Side-chain swaps in a minibinder against a flavodoxin-like protein

A phenylalanine projects from a helix of the target, a flavodoxin-like domain-containing protein from Chloroflexota, and meets two helices of a 66-residue, three-helix minibinder. The site also includes leucines and a lysine on that target helix, and loops nearby.

Target sequence: MSNKILVTYASRFGSTAGVAEAIGKTLAEQGLTVEVLPMKEVKDLSAYQAVVAGSAINGGAWLPEAMQFVQAHQAELRVKPFAAFLVCMTLSMKNGEQYRSHVTTWMDPVRALVKPVSEGLFAGALDIGKIPSFSDRLKFRLSVLFGAWKEGDHRDWNSIRAWAAALPPLLSA

Starting binder: SLPAARRSFEIAAGQFARDGAITEREARRAVEVAMHKITGTPNEADRRVEPLISEKIMAYFMRYDV

This is the structural model for those sequences.
Amino acid sequence: MSNKILVTYASRFGSTAGVAEAIGKTLAEQGLTVEVLPMKEVKDLSAYQAVVAGSAINGGAWLPEAMQFVQAHQAELRVKPFAAFLVCMTLSMKNGEQYRSHVTTWMDPVRALVKPVSEGLFAGALDIGKIPSFSDRLKFRLSVLFGAWKEGDHRDWNSIRAWAAALPPLLSA
Amino acid sequence: SLPAARRSFEIAAGQFARDGAITEREARRAVEVAMHKITGTPNEADRRVEPLISEKIMAYFMRYDV
């Protein structure tokens, strides 16, 4: 029986990839065999006993490619332990914790496809220079000037590692 | 440059207005507040309007995330 855990992610700007890497490292420190891959590099799930999947948020939803991944693998994900996470800038906002009950609703489309055994909700990082759209860069620059956002890494690594450290008993079949 | 900065603020504020986050009047006001910030010349009217515009921009980004 495979003892291998997949940690997989969809990320456009790197902050979600970094969260996935931290989750994978934490699980490996617990003695698990872990592979961390972008969703586009995952061929099938037969080699993995459990899956941890996460996505950046855009427009209050997982990225389309992340939803496509869950949909494409739905049958297999339903018969393995499945944990889900999201990375969003909303939790990075001042008083972002007051929005947590709203942010959790963004997991609803994932829950409709496969019920996760655990869900992680994490703040992201804002690096305006990495945003490919010129018009989006201008919007974020003006937003920072008005104090709506602060550029920088807002990821709470202690919370991310704590969530991951609690996963192993849930990832046992 | 200051003219390039103004054009950049106009593009961004205009996009917020087209997306319905702020009104066109608020967009024009936001450009002036931004120019005063970068030139170090904010005034009392700026201090009154800035939090209102900031709150609307924050509300816009509640649905949009990177």
């Amino acid at each position: 029986m495979s003892n291998k855990i997949l940690v997989t992610y969809a990320s456009r700007f790197g902050s979600t990839a970094g969260v996935a890497e931290a989750i994978g490292k934490t699980l490996a420190e617990q003695g698990l065999t872990v592979e961390v891959l972008p969703m586009k590099e995952v061929k099938d799930l037969s080699a993995y006993q459990a899956v941890v999947a996460g996505s950046a948020i855009n427009g209050g939803a997982w990225l389309p490619e992340a939803m496509q991944f869950v949909q494409a693998h739905q049958a297999e994900l339903r018969v393995k332990p499945f944990a889900a996470f999201l990375v969003c800038m909303t939790l990075s906002m001042k008083n972002g914790e007051q929005y947590r009950s709203h942010v959790t609703t963004w997991m609803d489309p994932v829950r409709a496809l496969v019920k996760p055994v655990s869900e992680g909700l994490f703040a992201g990082a804002l690096d305006i220079g990495k945003i490919p759209s010129f018009s989006d860069r201008l919007k974020f620059r003006l937003s920072v000037l008005f104090g709506a956002w602060k550029e920088g890494d807002h990821r709470d690594w202690n919370s991310i590692r704590a969530w991951a450290a609690a996963l192993p008993p849930l990832l046992s079949a | 440059s200051l003219p390039a900065a103004r054009r950049s603020f106009e593009i961004a504020a205009g996009q917020f207005a087209r997306d319905g986050a702020i009104t066109e009047r608020e967009a024009r006001r936001a450009v002036e507040v931004a120019m005063h910030k970068i030139t170090g010349t904010p005034n009392e009217a700026d201090r009154r309007v800035e939090p209102l515009i900031s709150e609307k921009i924050m509300a816009y980004f509640m649905r949009y995330d990177v």

All structures and effects described here come from computation, not from experiment. Each variant is compared with the parent, meaning the best design so far. Swaps are always in the binder, and residues numbered above 66 are always the target's.

1. Problem: What happens on swapping Ala12 to Trp in helix 1 and Met58 to Tyr in helix 3? Solution: The pair is computed to be strongly unfavorable. Ala12 fits against target Leu138, Lys139 and Leu142, and Met58 against Met93 and Ala148. The variant cannot be placed reliably on the target, so crowding by the larger rings is only a guess.

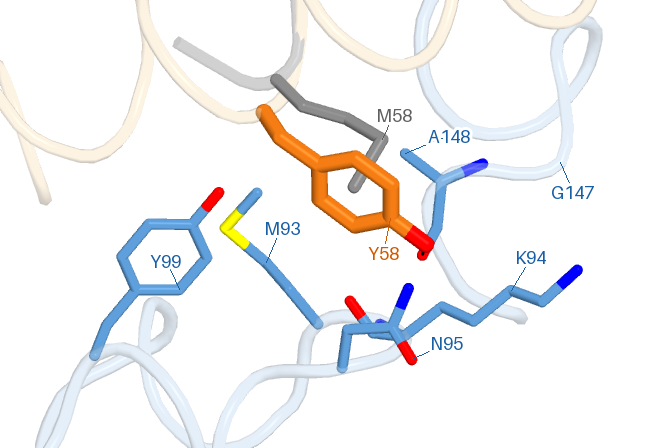
Met58 to Tyr, with the old side chain gray, the new one orange, and target residues including Met93 and Ala148 blue. Throughout, dashed lines are the polar contacts of just the one model drawn; a bond that most other predictions lack is treated as absent in the text.

2. Problem: How do Met58 to Glu and Arg63 to Gln, both in helix 3, fare? Solution: They are computed to be neutral, and the parent stays. Glu58 keeps target Met93 and exchanges Ala148 for Tyr99 and a hydrogen bond to Asn95, apparently an even trade. Position 63 only grazes the target with either side chain.

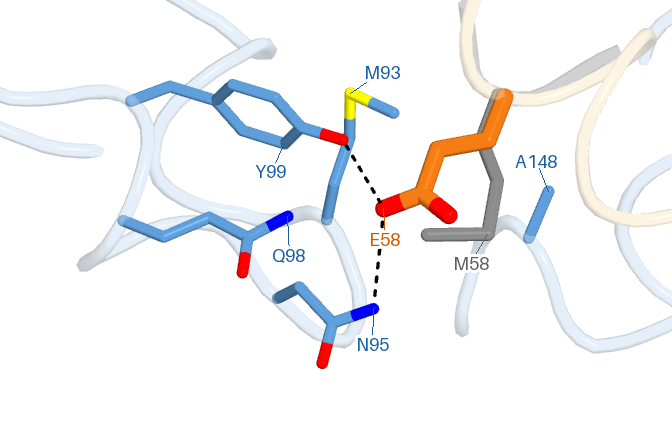
Met58 to Glu beside target Met93, Asn95 and Tyr99.

3. Problem: What follows from Ser54 to Gln and Met62 to Val in helix 3? Solution: This variant is computed to be favorable and becomes the parent. Gln54 keeps the hydrogen bond to the target's Phe146 backbone while its packing shifts to Gly147. Val62 retains Met93 and Tyr99 and trades Thr90 for His102, and binder Met58 gains Lys94. Either swap could be responsible.

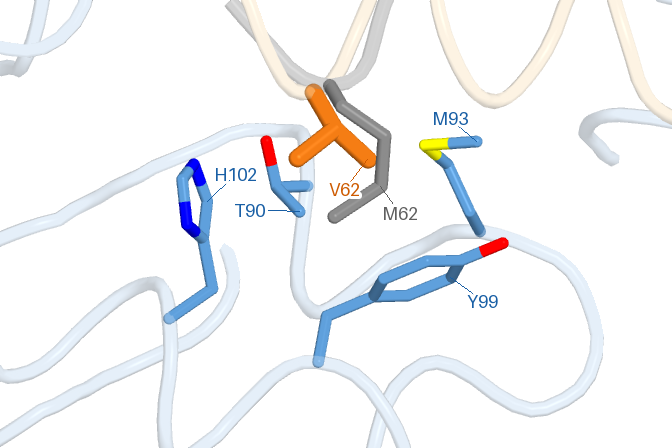
Met62 to Val among target Thr90, Met93, Tyr99 and His102.

4. Problem: What is the effect of Phe16 to Asn in helix 1 with Asp65 to Ile in the binder's tail? Solution: It is computed to be strongly unfavorable. In the parent, Phe16 covers target Lys139 and Leu142, while Asp65 hydrogen-bonds to target Gly59 and Thr90 and touches Trp106. No trustworthy arrangement emerges for the variant, so there are no new contacts to explain the loss.

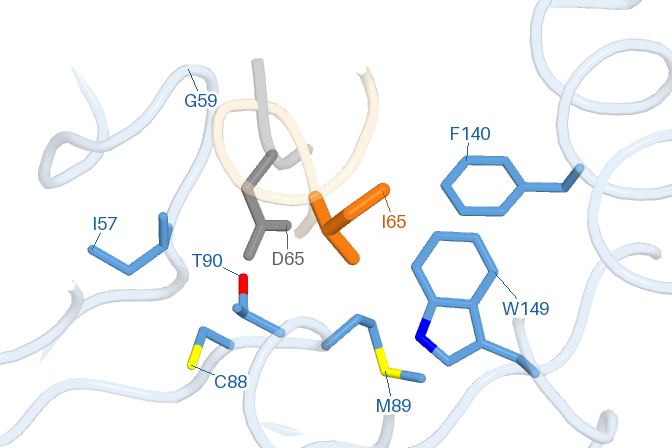
Asp65 to Ile near target Gly59, Met89 and Thr90.

5. Problem: How does Phe61 to Trp in helix 3, together with Asp65 to Ala, compare with the parent? Solution: Computed to be strongly favorable, both swaps are carried forward. Trp61 keeps target Phe140 and Trp149, adds Met93 and Lys139, and hydrogen-bonds to Ser143, which a phenyl ring cannot do. Ala65 gives up the Thr90 bond, but its backbone now pairs with target Gly60 as well as Gly59. Both changes may contribute.

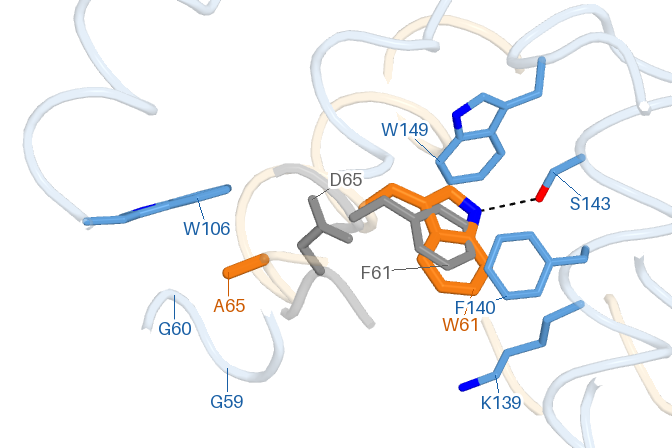
Asp65 to Ala and Phe61 to Trp with target Gly59, Gly60, Phe140, Ser143 and Trp149.

6. Problem: What do Tyr60 to Glu and Trp61 to Tyr do in helix 3? Solution: The result is computed to be highly unfavorable. Tyr60 hydrogen-bonds to target Lys139, whereas Glu60 finds no lasting partner despite its complementary charge. Tyr61 still meets Phe140 and Trp149 but loses Met93, Lys139 and the Ser143 bond. The tail also lets go of target Gly59, so several losses probably add up.

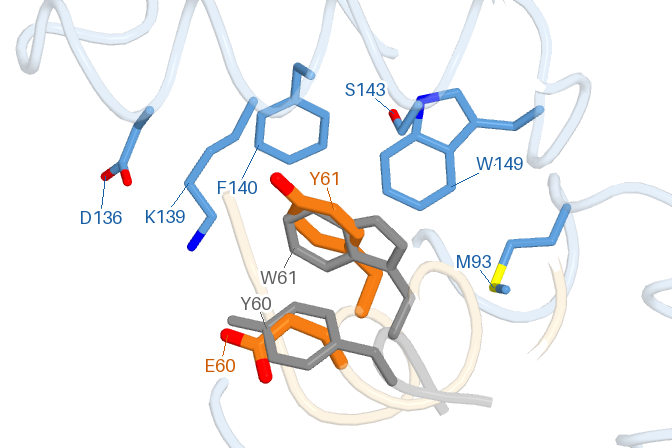
Trp61 to Tyr and Tyr60 to Glu with target Lys139, Phe140, Ser143 and Trp149.

7. Problem: What comes of Tyr64 to Arg at the end of helix 3 and Ala65 to Gly? Solution: The combination is computed to be favorable and becomes the parent. Arg64 turns a hydrogen bond with target Asp136 into a salt bridge, though it lies near the positive Lys139. Gly65 sheds alanine's packing but keeps both backbone bonds to target Gly59 and Gly60. The charge pair, glycine's flexibility or both may explain the gain.

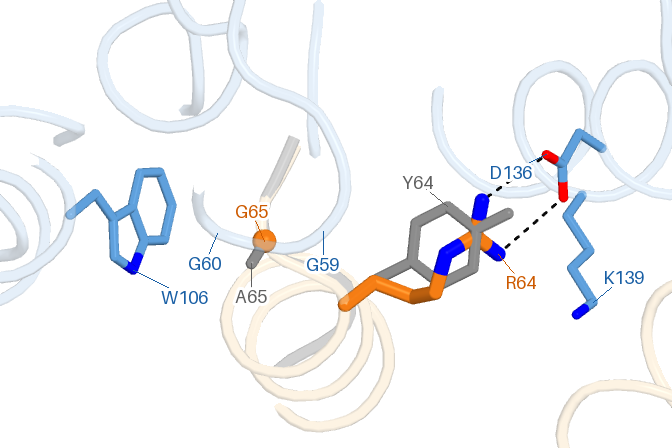
Ala65 to Gly and Tyr64 to Arg with target Gly59, Gly60, Asp136 and Lys139.

8. Problem: How does the binder respond to Ser8 to Pro in helix 1 and Trp61 to Val? Solution: These swaps are computed to be unfavorable. Val61 touches target Met93 and Trp149 but misses Lys139, Phe140 and Ser143, and binder Phe9 and Ile57 lose packing too. Pro8 sits more fully against Leu138 than serine does, although proline may also strain the helix.

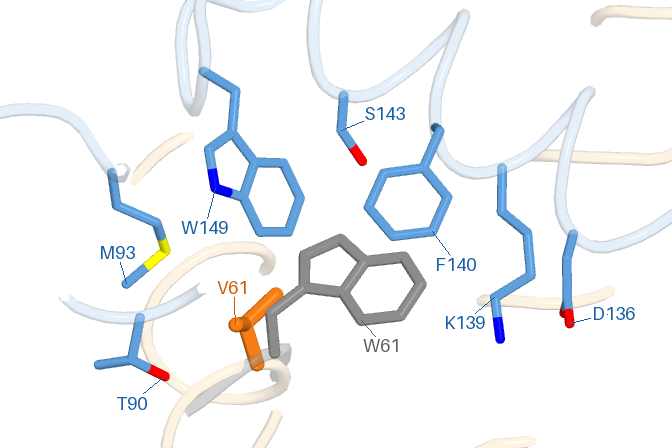
Trp61 to Val among target Met93, Phe140, Ser143 and Trp149.

9. Problem: What about Glu50 to Asn in helix 3 with Gly65 to Phe? Solution: This variant is computed to be strongly unfavorable. Position 50 rests on target Phe146 either way. Phe65 keeps its backbone bonds and adds packing against target Gly59, Gly60, His102 and Trp106. However, binder Met58 loses Tyr99, Val62 loses His102, and Val66 loses a backbone bond to Thr90, suggesting that the ring displaces its neighbors.

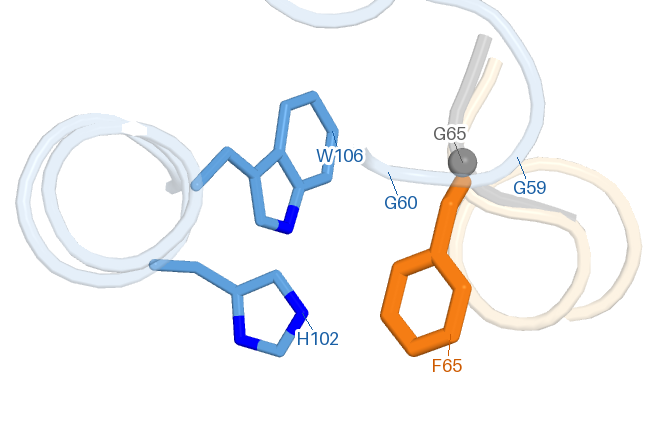
Gly65 to Phe beside target Gly59, Gly60, His102 and Trp106.

10. Problem: Where do Glu50 to Leu and Gln54 to Arg leave the design? Solution: The change is computed to be neutral and is not kept. Leu50 preserves the contact with target Phe146. Arg54 spreads over Lys94, Phe146, Gly147 and Ala148, but replaces a hydrogen bond to Lys94 with a close approach of positive charges, which may cancel the extra packing.

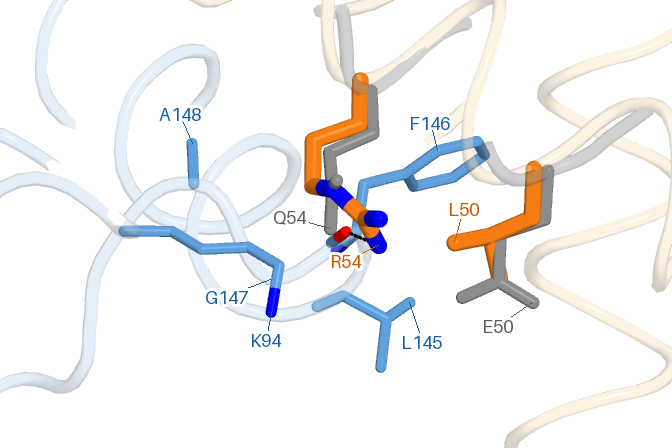
Gln54 to Arg and Glu50 to Leu with target Lys94, Phe146 and Gly147.

11. Problem: What results from Trp61 to Phe with Val66 to Phe at the binder's tip? Solution: Together they are computed to be unfavorable. Phe61 retains target Phe140 and Trp149 but lacks the Lys139 contact and Ser143 bond. Phe66 holds its backbone bonds yet loses valine's packing against Met89 and Trp149. Binder Arg64 also loses its salt bridge, and the cost cannot be assigned to one swap.

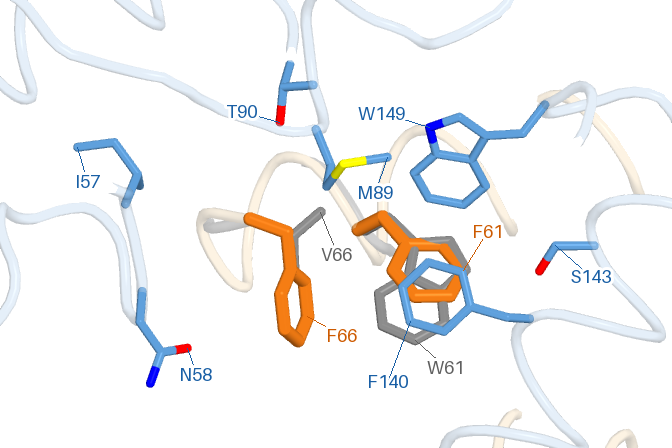
Val66 to Phe and Trp61 to Phe with target Met89, Thr90, Ser143 and Trp149.

12. Problem: How do Ser8 to His and Gln54 to Trp perform? Solution: Their joint effect is computed to be unfavorable. His8 settles against target Leu138, and Trp54 covers Lys94 and Phe146 through Ala148. The Lys94 hydrogen bond disappears, the backbone bond moves from Phe146 to Gly147, and binder Met58 loses Lys94. The added surface perhaps fails to repay that rearrangement.

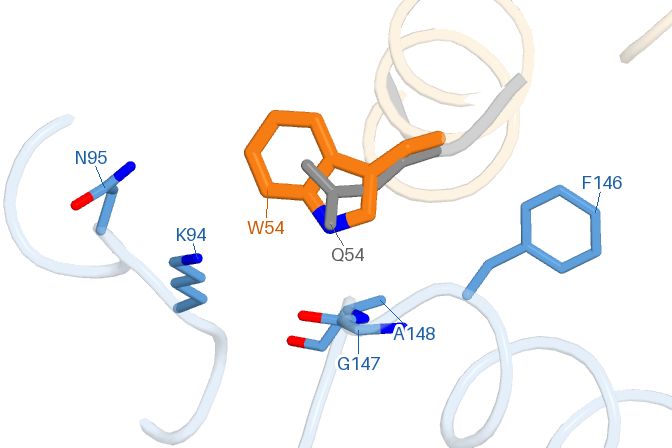
Gln54 to Trp near target Lys94, Phe146, Gly147 and Ala148.

13. Problem: What if Gln54 to Arg is paired with Ile57 to Leu in helix 3? Solution: The pair is computed to make little difference, so the parent stands. Arg54 again packs more broadly while bringing its charge near target Lys94. Leu57 loses Ser143 but stays on Phe146, which suggests that a similar hydrophobic side chain can serve here.

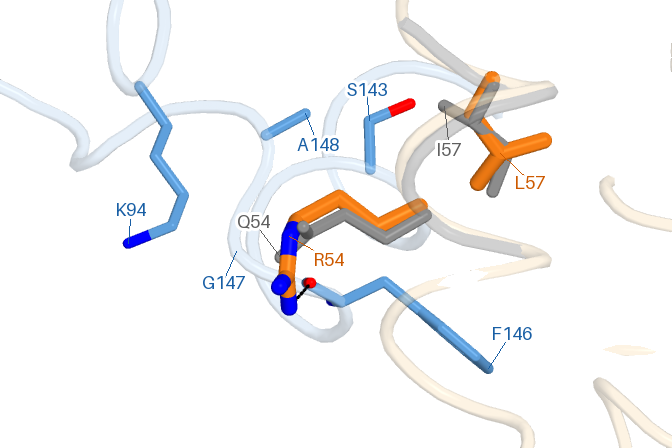
Gln54 to Arg and Ile57 to Leu with target Lys94, Ser143 and Phe146.

14. Problem: What is the outcome of Phe16 to Gln and Ile57 to Ala? Solution: It is computed to be unfavorable. Phe16 lies against target Lys139 and Leu142, and Ile57 against Ser143 and Phe146, but their replacements only brush the target. Binder Ala34 and Lys37 pick up Phe146 as Ala30 leaves it, apparently too little to restore the hydrophobic cover.

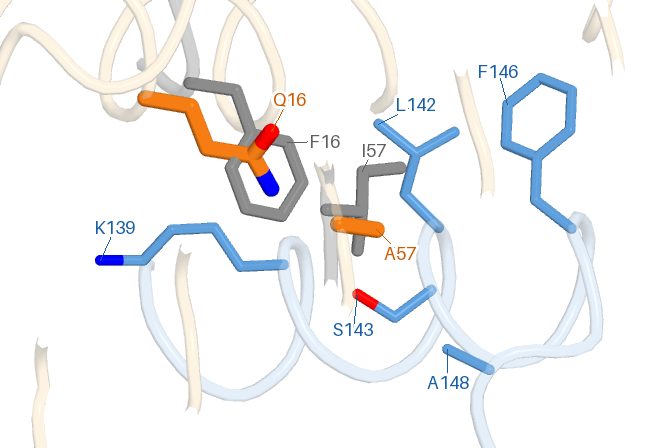
Phe16 to Gln and Ile57 to Ala with target Lys139, Leu142, Ser143 and Phe146.

15. Problem: How does a variant with Glu50 to Leu and Met58 to Gln rank? Solution: Computed to be neutral, it does not replace the parent. Leu50 stays on target Phe146. Gln58 keeps Met93 and Ala148, loses Tyr99 and bonds to the Lys94 backbone, while binder Gln54 loses its own bond to Lys94. The gains and losses seem to balance.

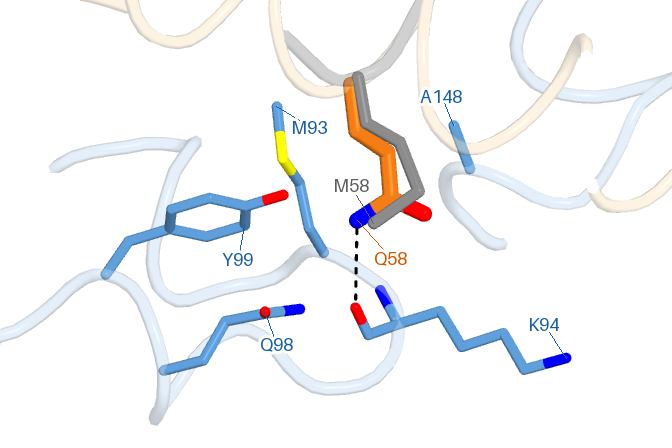
Met58 to Gln among target Met93, Lys94, Tyr99 and Ala148.

16. Problem: What do Met58 to Leu and Gly65 to Ser bring? Solution: The swaps are computed to be unfavorable. Leu58 keeps methionine's partners except target Tyr99. Ser65 retains the backbone bonds and adds packing against target Gly59 and Trp106, but binder Val62 loses His102 and Gln54 loses Gly147. A side chain at 65 may shift the helix, though leucine could share the blame.

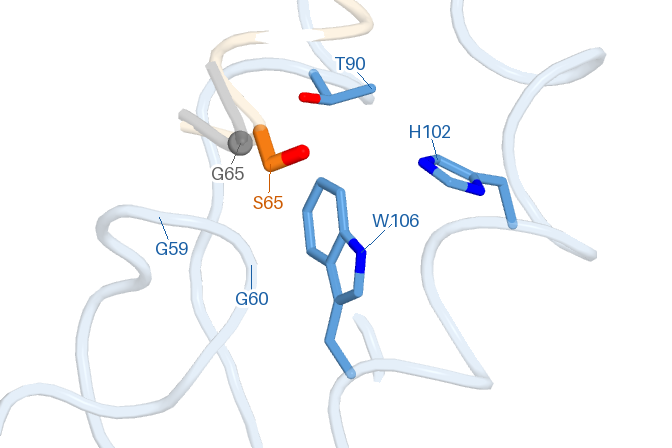
Gly65 to Ser beside target Gly59, Gly60, His102 and Trp106.

17. Problem: What happens with Phe9 to Tyr in helix 1 and Gln54 to Phe? Solution: The effect is computed to be neutral, and neither is kept. Tyr9 lies on target Leu142 and Leu145 just as phenylalanine does. Phe54 gives up glutamine's hydrogen bonds, and its packing against Lys94, Gly147 and Ala148 may compensate. The contacts do not explain why this variant fares better than the one with Trp54.

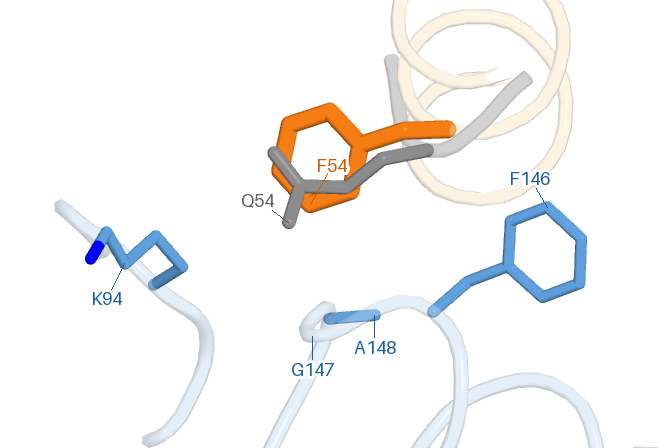
Gln54 to Phe near target Lys94, Gly147 and Ala148.

18. Problem: How do Gln15 to Leu in helix 1 and Met58 to Lys turn out? Solution: The variant is computed to be level with the parent, which stays. Leu15 still touches target Ser135 and Lys139, without the bond to Ser135. Lys58 meets Met93, Tyr99 and Ala148, its long chain plausibly standing in for methionine, and bonds to the Lys94 backbone as binder Gln54 releases that residue.

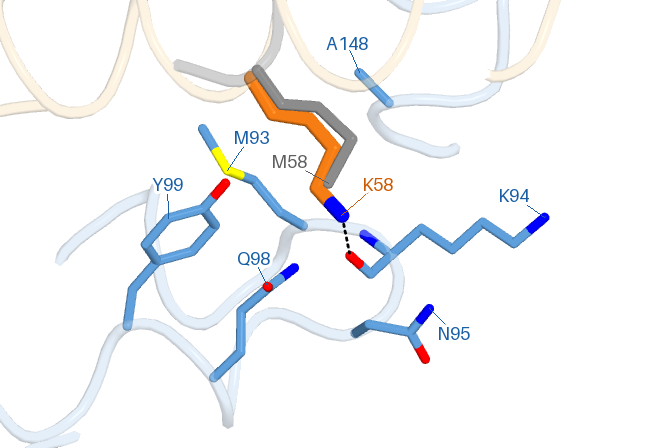
Met58 to Lys among target Met93, Lys94, Tyr99 and Ala148.

19. Problem: What follows from Ile11 to Arg in helix 1 and Glu50 to Tyr? Solution: The combination is computed to be neutral and is not adopted. Arg11 maintains the contact with target Leu138. Tyr50 stays against Phe146 and adds hydrogen bonds to the Phe146 and Gly147 backbone. Why these bring no net gain is unclear from the contacts.

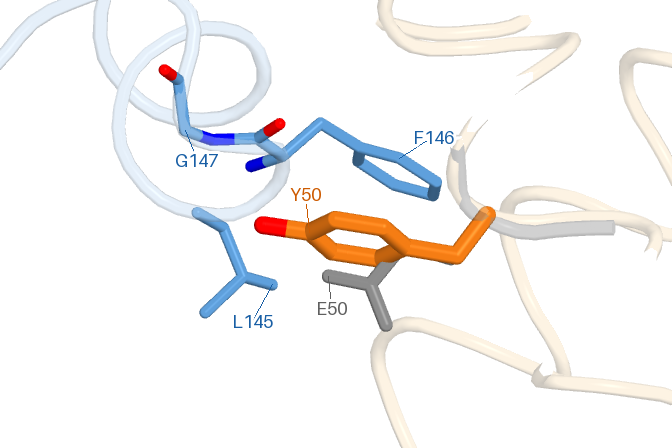
Glu50 to Tyr beside target Leu145, Phe146 and Gly147.

The best design is variant 7, computed to be strongly favorable relative to the start. It carries Ser54 to Gln, Phe61 to Trp, Met62 to Val, Tyr64 to Arg and Asp65 to Gly.

Final binder: SLPAARRSFEIAAGQFARDGAITEREARRAVEVAMHKITGTPNEADRRVEPLIQEKIMAYWVRRGV

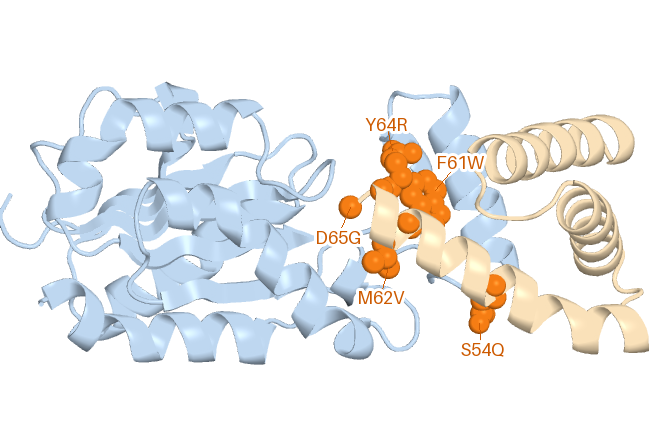
The final complex, with the target pale blue, the binder pale orange, and side chains that differ from the start as orange spheres.

The predictions favor hydrophobic cover along the target helix: binder Phe9, Ala12 and Phe16 over its leucines, and Ala30, Val33, Ile53 and Ile57 around Phe146. Polar partners complete this face, with binder Asp19 and Tyr60 meeting target Lys139, and binder Arg64 meeting Asp136.

Because the swaps come in pairs, preferences at single positions are inferences. The predictions favor tryptophan at binder position 61, where it both packs and hydrogen-bonds, along with glutamine at 54 and compact valines at 62 and 66. Glycine at 65 appears to suit a tail that pairs with target loops through its backbone. Positions 11, 15 and 50 accept some variety, 54 tolerates arginine or phenylalanine, and 58 tolerates long, flexible polar side chains. The predictions argue against smaller residues at 61, bulk at 65 or 66, tryptophan at 12 or 54, glutamate at 60, and stripping the hydrophobic side chains from 16 and 57.